Shaping a nanobody against dihydrofolate reductase

A loop tryptophan, flanked by a proline and an arginine, marked the site on dihydrofolate reductase where this nanobody was modelled. Around it lay charged loops and hydrophobic side chains from nearby helices.

Target sequence: MSEADPKIVLVAAHARNMVIGRDGDMPWRLPTDLKHFKAVTLGTPVIMGRKTFLSIGRPLPGRANIIVSRSGFAADGVETVASLKAAIELARHHARQSGAAQVSVLGGGEIYAQAIDLADELVLTEVDADIEGDTVFPAIDSSLWQKVSHSDPVKSEKDSHSVRFAVWRRRDR

Starting nanobody: QLQLVESGGGLVQAGGSMRLSCAASRNIEWTPMGWHRQAPGKQRELVAKIELGEINYADSVKGRFTISRDNTKNTVYLQMNSLKVEDTAVYYCAAIRQFNPELYWGQGTQVTVSS

Co-folded model of the target and the binder:
């Protein structure tokens, strides 16, 4: 039987200009992306920084929630670790126990910047707008990353913007 | 993190007008916002909401109340005209967050309409 380590997958929504946040929150309203996010992450351990957790406002149901914080942050329904390395090890432990094929990294910007060199896949929502913000997704080096999937534009009535879903995979891994 | 503070309530005679304000602690441009009210002995009910420019009113207030938004001030307003005694209630500002389905509430402001 094959026993591969769970993949490390970065999951994010970013504007055309790579913005992912403003004032500790997301500068858009995208129910369509929320549905996609659930489909990608449900049943997988999720890793996030404290600011991202506070922006979400609760532990995500049906997923092991792992918070990276050096300050000893505590909340009901989460596990806190001091580093991304520790978070990945804990998330992989949970994934092996549950049979999940991936661990999902949810940001914020500092967490994405640390994790992108470790990641196997990027599951990204491309928000079709340039948006003012204070937090960005790291630059994606196309010599290292290949976009293997790119949806048609989608916008439901309650989405603030049109989006496209993309999957990137690391070249020659 | 998001905080909502209502103001502008008070005592008003029937037939009068009043404007409520809800100041948000952060940008609310894309945030669905609304006003709810709770009369004595009754359950809290939706009065008006605004989402992506789409506006909805409870039947009991249509034509008398107007919800509006000023994104430069991160403020939502409820203009209440032709007030009736049955409009007496605590009025609450509410917001919806994307990842949290529960409404985020202000502390409320009392509106009392006297005959």
């Amino acid at each position: 039987m094959s026993e591969a380590d769970p993949k490390i997958v970065l999951v994010a929504a970013h504007a055309r200009n790579m913005v992912i946040g403003r004032d500790g929150d997301m500068p858009w309203r995208l129910p369509t992306d929320l549905k996609h996010f659930k489909a990608v992450t449900l049943g997988t351990p999720v890793i996030m920084g404290r600011k991202t957790f506070l922006s979400i406002g609760r532990p995500l149901p049906g997923r092991a929630n792992i918070i990276v914080s050096r300050s000893g942050f505590a909340a009901d329904g989460v596990e806190t670790v001091a580093s991304l390395k520790a978070a990945i090890e804990l998330a992989r432990h949970h994934a092996r126990q549950s049979g999940a094929a991936q661990v999902s990294v949810l940001g914020g910007g500092e967490i994405y910047a640390q994790a992108i060199d470790l990641a196997d896949e990027l599951v990204l929502t491309e928000v079709d707008a340039d948006i003012e913000g204070d937090t960005v997704f790291p630059a994606i080096d196309s010599s290292l990353w290949q976009k293997v999937s790119h949806s048609d534009p989608v916008k439901s009535e309650k989405d603030s913007h049109s989006v496209r879903f993309a999957v990137w995979r690391r070249r020659d891994r | 993190q998001l905080q909502l503070v209502e103001s502008g309530g008070g005592l008003v005679q029937a037939g009068g007008s009043m404007r409520l304000s809800c100041a948000a602690s952060r940008n609310i441009e894309w945030t669905p916002m609304g006003w709810h009210r709770q009369a004595p002995g009754k359950q809290r009910e939706l009065v008006a909401k605004i989402e992506l420019g789409e506006i909805n009113y409870a039947d009991s207030v249509k034509g008398r109340f107007t919800i509006s938004r000023d994104n430069t001030k991160n403020t939502v307003y409820l203009q209440m005209n032709s007030l009736k005694v049955e409009d007496t209630a605590v009025y609450y500002c509410a917001a919806i967050r994307q990842f949290n389905p529960e409404l985020y509430w202000g502390q409320g402001t009392q509106v009392t309409v006297s005959s």

All structures and binding effects described here were predicted by computation, and none was measured. Residues are numbered sequentially along each chain, not by an antibody scheme. Each trial edited the best design so far, called the parent sequence.

Trial 1. Lysine went in place of Arg26 in the binder's CDR1, and methionine in place of Pro101 in CDR3. Arg26 had formed a salt bridge with target Asp25, while Pro101 had rested against target Arg58. According to the prediction, the variant bound far worse than the parent sequence. It could not be placed reliably on the target, and neither edit could be blamed alone.

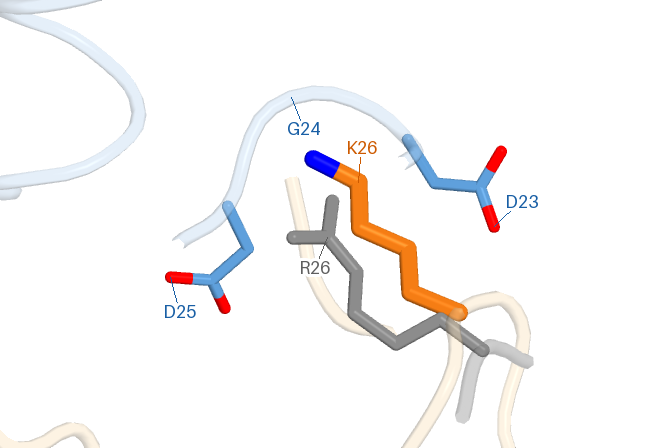
Lysine (orange) in place of Arg26 (gray), with target Asp23, Gly24 and Asp25 (blue). Each close-up shows one of several predicted models, with close polar atoms joined by dashes; a bond that most other predictions lack is treated as absent in the text.

Trial 2. Phenylalanine was put in place of Gln98, a CDR3 residue that had touched target Leu30 and Leu34 and hydrogen-bonded to the Leu30 backbone. The computed consequence was greatly weakened binding. No dependable pose emerged, perhaps because a bulky nonpolar ring could not replace the amide's hydrogen bond.

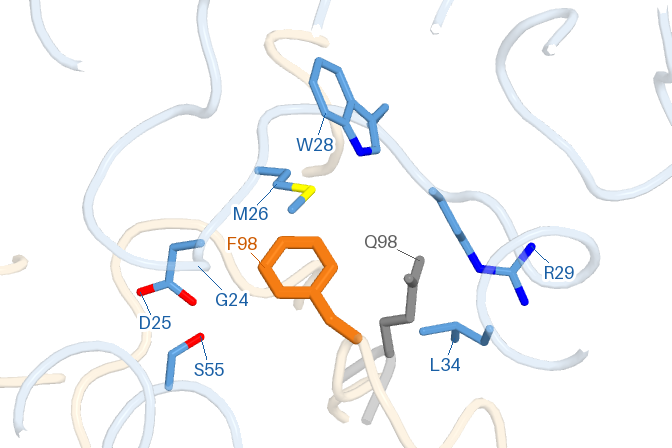
Phenylalanine in place of Gln98, near target Met26, Trp28, Arg29 and Leu34.

Trial 3. The edit was proline in place of Asn100 in CDR3, which had lain against target Arg58. Given this edit, the variant was expected to fall far short of the parent sequence in binding. Its placement was uncertain. Proline restricts the backbone and may have distorted the loop.

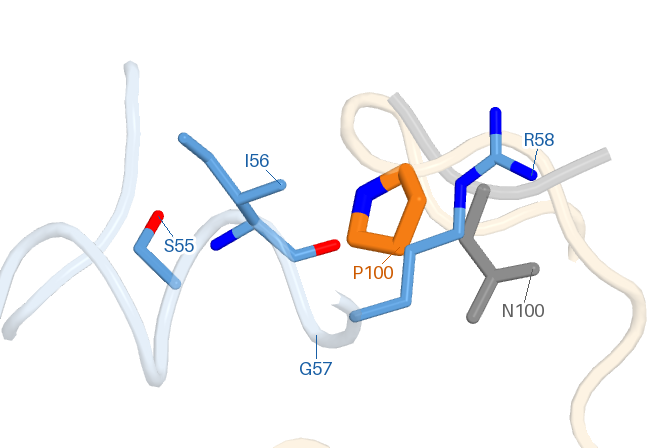
Proline in place of Asn100, overlaid on the parent's pose beside target Ser55 through Arg58.

Trial 4. Proline went in place of Arg97 in CDR3, which had only grazed target Arg29. This left the binder's predicted affinity about the same, and the parent sequence was retained. Pro97 also grazed Arg29, which gained a backbone hydrogen bond with binder Ile96 and packing from Gln98. These gains may have offset the loss of binder Arg26's salt bridge and of Pro101's contact with target Arg58.

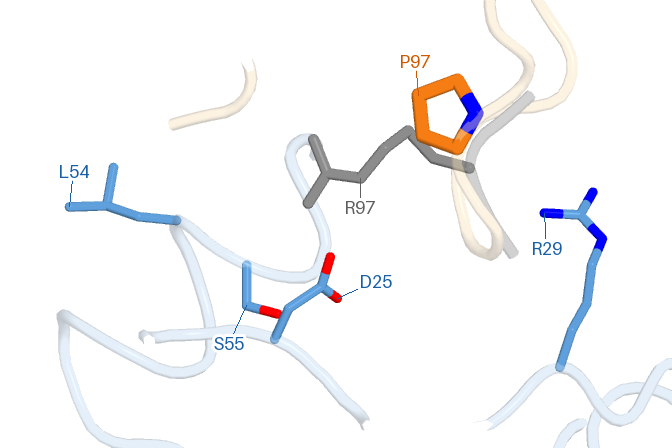
Proline in place of Arg97, with target Asp25, Arg29, Leu54 and Ser55.

Trial 5. Isoleucine was tried in place of Trp30 in CDR1, whose rings had packed against target Trp28, Ser160 and His161. The prediction had this variant binding far worse than the parent sequence. No trustworthy complex resulted. Isoleucine was probably too small to span those separate target loops.

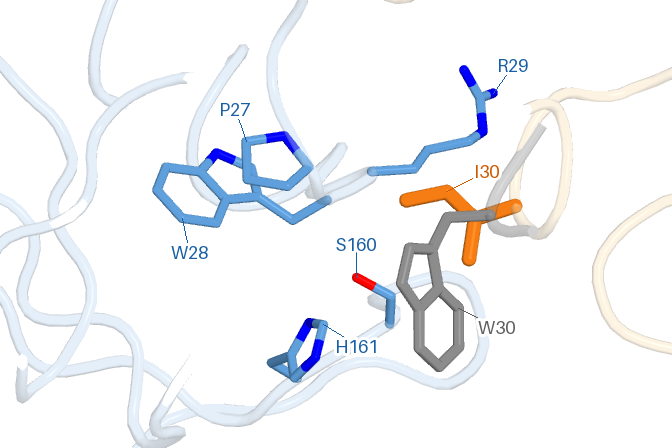
Isoleucine in place of Trp30, near target Trp28, Arg29, Ser160 and His161.

Trial 6. Leucine went in place of Phe99 in CDR3, which had contacted target Met26, Leu34, Phe37 and Ile56 and made a backbone hydrogen bond to Arg58. The modelled consequence was strengthened binding, and the variant became the parent sequence. Leu99 kept all those contacts except Met26. Binder Gln98 now packed against Met26 and hydrogen-bonded to the target backbone at Trp28 instead of Leu30, while binder Asn100 gained a hydrogen bond to the Ile56 backbone. The smaller side chain may have let CDR3 settle more comfortably.

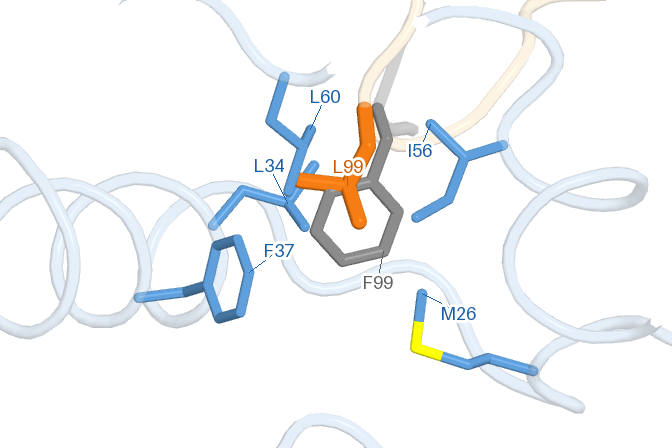
Leucine in place of Phe99, among target Met26, Leu34, Phe37, Ile56 and Leu60.

Trial 7. Tyrosine was put in place of Gln98, which in this parent touched target Met26 and hydrogen-bonded to the backbones of Met26 and Trp28. With tyrosine there, binding was expected to fall well below that of the parent sequence. The pose was unresolved, but a hydroxyl on a long, rigid ring probably could not mimic the amide's geometry.

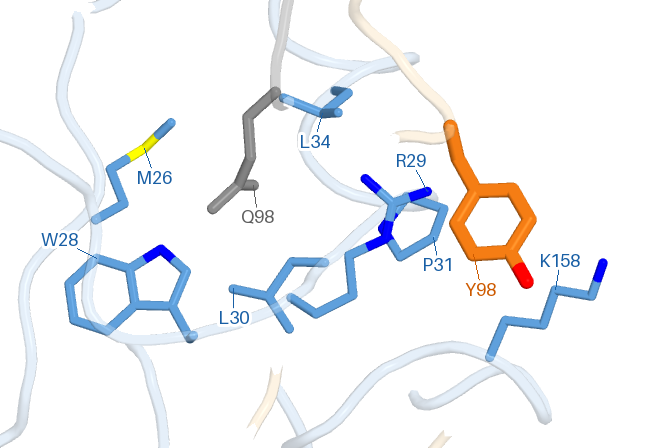
Tyrosine in place of Gln98, overlaid on the parent's pose near target Met26, Trp28, Arg29 and Leu30.

Trial 8. Phenylalanine was tried again in place of Gln98, now beside Leu99, removing the amide bonded to target Met26 and Trp28. The edit made the binder's computed binding far worse. Again no reliable contacts could be read. The repeated losses suggested that this position suited a slender polar side chain better than an aromatic one.

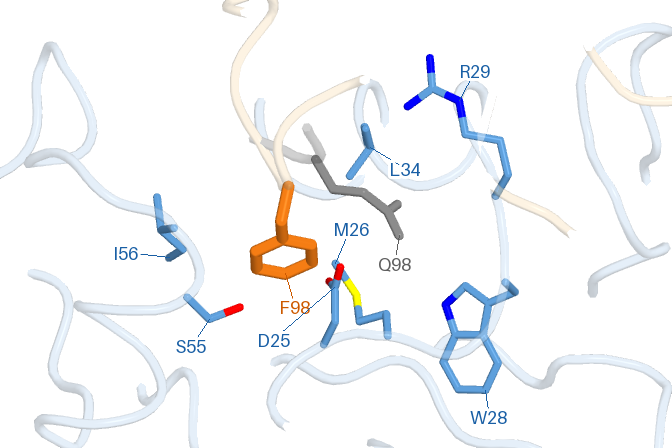
Phenylalanine in place of Gln98, overlaid on the parent's pose near target Met26, Trp28, Arg29 and Leu34.

Trial 9. Isoleucine went in place of Leu52 in CDR2, which had leaned on target Lys158, Asp159 and Ser160. According to the prediction, the variant bound better than the parent sequence, and the edit was carried forward. Ile52 kept Lys158 and Ser160 and traded Asp159 for target Arg29, which binder Trp30 and Gln98 now also contacted. Branching closer to the backbone may have improved the fit around that arginine.

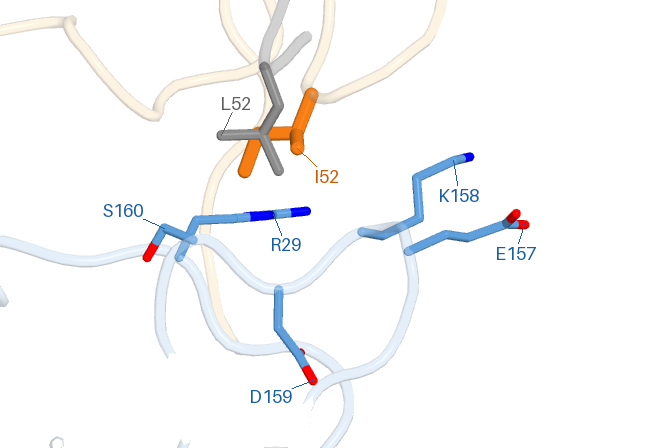
Isoleucine in place of Leu52, with target Arg29 and Glu157 through Ser160.

Trial 10. CDR1 received arginine in place of Asn27 and leucine in place of Pro32. Asn27 had only brushed target Arg22, whereas Pro32 had packed against target Arg29. The predicted consequence was sharply weakened binding, with no credible pose. Repulsion between arginines or the loss of proline's rigidity could have contributed, but the edits were not tested separately.

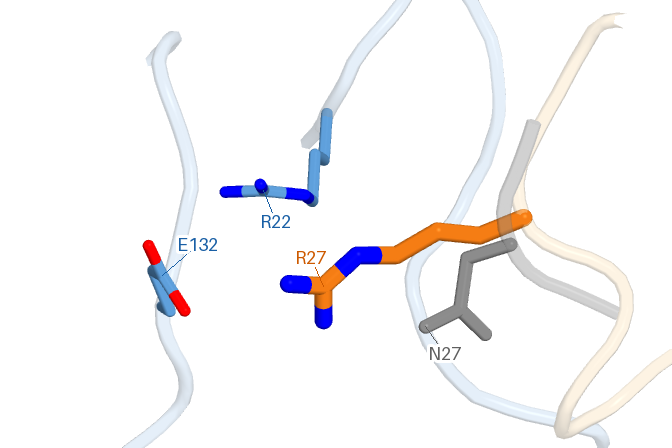
Arginine in place of Asn27, with target Arg22 and Glu132.

Trial 11. Tryptophan was put in place of Ile52, the CDR2 residue resting on target Arg29, Lys158 and Ser160. Given this edit, the variant was expected to trail the parent sequence in binding by a wide margin. Its position on the target remained unclear. The large indole may have crowded a space that accommodated leucine and isoleucine.

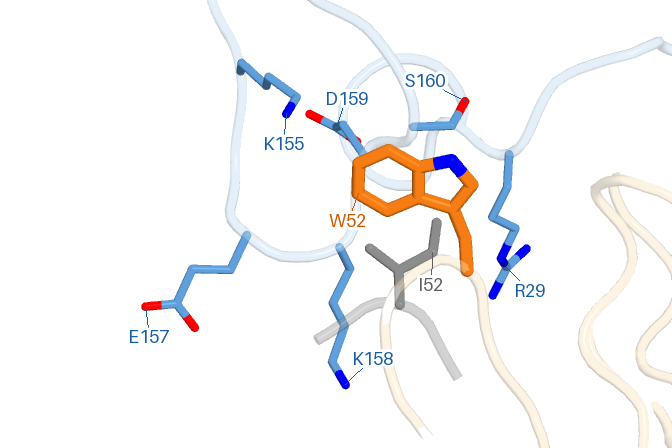
Tryptophan in place of Ile52, near target Arg29, Lys158, Asp159 and Ser160.

Trial 12. Methionine went in place of Trp30, which by then contacted target Trp28, Arg29, Ser160 and His161. This made the nanobody a far poorer binder in the model, and no convincing arrangement was found. Taken with the isoleucine result, it suggested that hydrophobicity alone could not replace tryptophan's broad, flat surface.

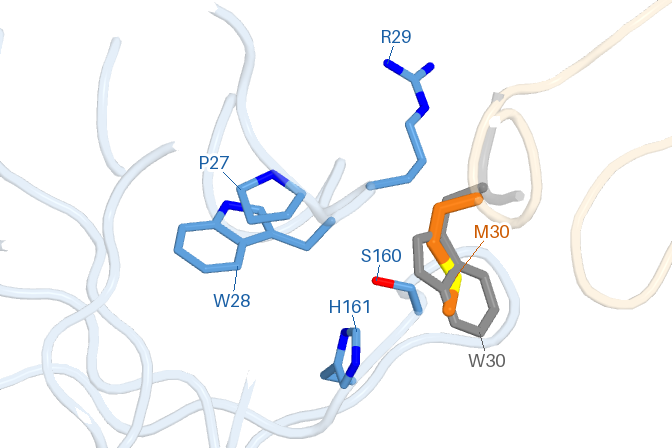
Methionine in place of Trp30, near target Trp28, Arg29, Ser160 and His161.

Trial 13. CDR3 received tyrosine in place of Asn100 and valine in place of Tyr104. Asn100 had hydrogen-bonded to the backbone of target Ile56 and lain against Arg58, while Tyr104 had scarcely reached target Ser55. By the prediction, the variant bound far worse than the parent sequence. Tyr100 still touched Arg58 but lacked the hydrogen bond, and Val104 made no lasting contact. Among other shifts, binder Leu99 lost target Phe37 and gained Met26. The loop may have slipped, though neither edit could be singled out.

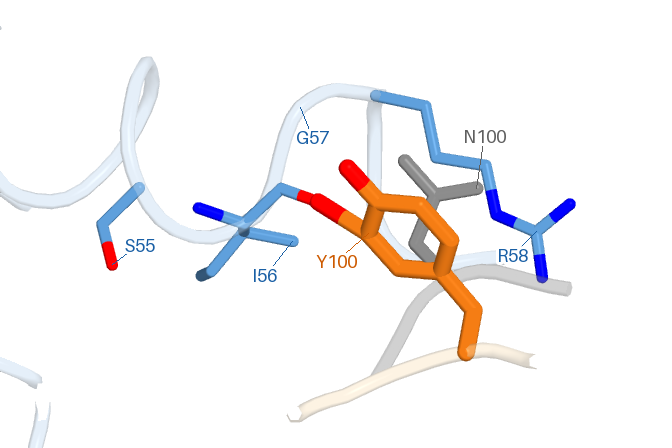
Tyrosine in place of Asn100, beside target Ser55 through Arg58.

Trial 14. CDR3 received glutamate in place of Ile96 and methionine in place of Leu99. Ile96 had made only glancing contact with target Arg29. Leu99 had packed against target Leu34, Phe37 and Ile56, with a backbone hydrogen bond to Arg58. The computed consequence was strengthened binding, and both edits were kept. Glu96 formed a salt bridge with Arg29, while Met99 preserved leucine's contacts and also reached target Leu60. Charge pairing and a longer, flexible hydrophobic chain could each have helped, in unknown shares.

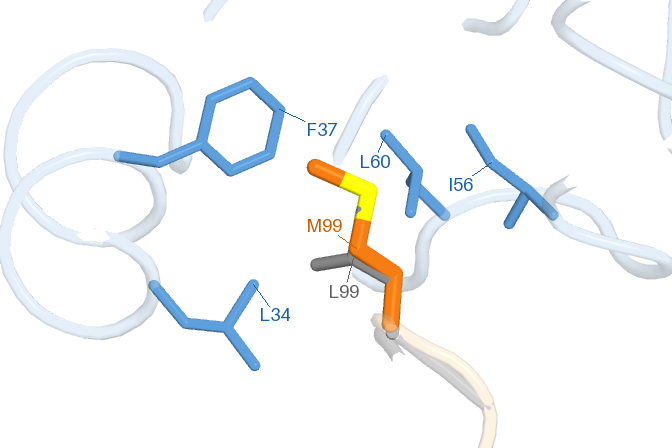
Methionine in place of Leu99, among target Leu34, Phe37, Ile56 and Leu60.

Trial 15. Histidine went in place of Ile52, which had packed against target Arg29, Lys158 and Ser160. Given histidine, the variant was expected to fall short of the parent sequence in binding. His52 only skimmed target Glu157 through Ser160, and binder Glu54 lost its packing on Lys158. A flat, polar ring probably fitted less snugly than a branched aliphatic chain.

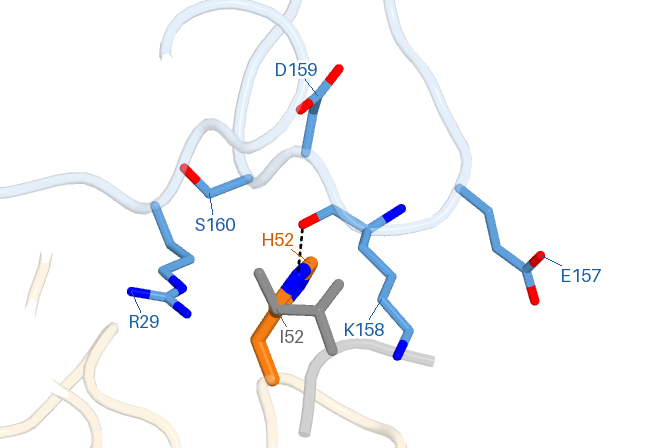
Histidine in place of Ile52, with target Arg29 and Glu157 through Ser160.

The best design came from trial 14 and was predicted to bind far better than the start, with a confidently modelled interface. It carried isoleucine in place of Leu52, glutamate in place of Ile96 and methionine in place of Phe99.

Final nanobody: QLQLVESGGGLVQAGGSMRLSCAASRNIEWTPMGWHRQAPGKQRELVAKIEIGEINYADSVKGRFTISRDNTKNTVYLQMNSLKVEDTAVYYCAAERQMNPELYWGQGTQVTVSS

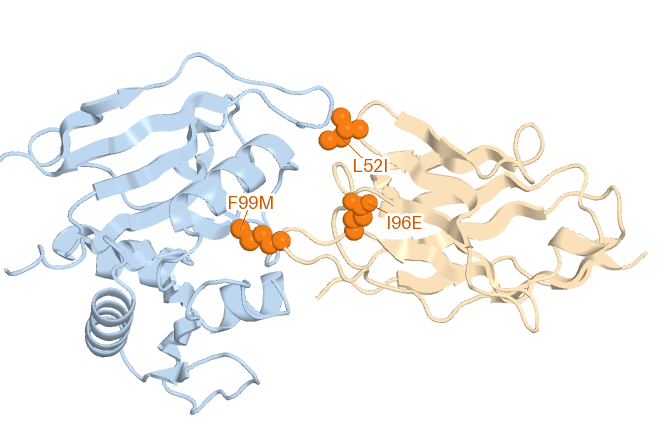
The final complex, with the target pale blue, the binder pale orange and side chains that differ from the start as orange spheres.

For this target, the predictions favored a CDR3 that combined hydrophobic packing with hydrogen bonds to the target backbone. Binder position 99 preferred a nonaromatic hydrophobic side chain against target Leu34, Phe37 and Ile56, flanked by the amides of binder Gln98 and Asn100. In the other loops, they favored the broad ring of Trp30 and a compact isoleucine at 52, both touching target Arg29. The best model also paired opposite charges: binder Arg26 with target Asp25, binder Glu51 and Glu54 with target Lys158, and binder Glu96 with target Arg29, although Glu96 was tested only alongside Met99.

The predictions argued against aromatic rings at binder positions 52 and 98, smaller hydrophobic residues at 30, and proline at 100. Paired edits at 26 and 101, 27 and 32, and 100 and 104 were also strongly disfavored, without revealing which member of each pair to avoid.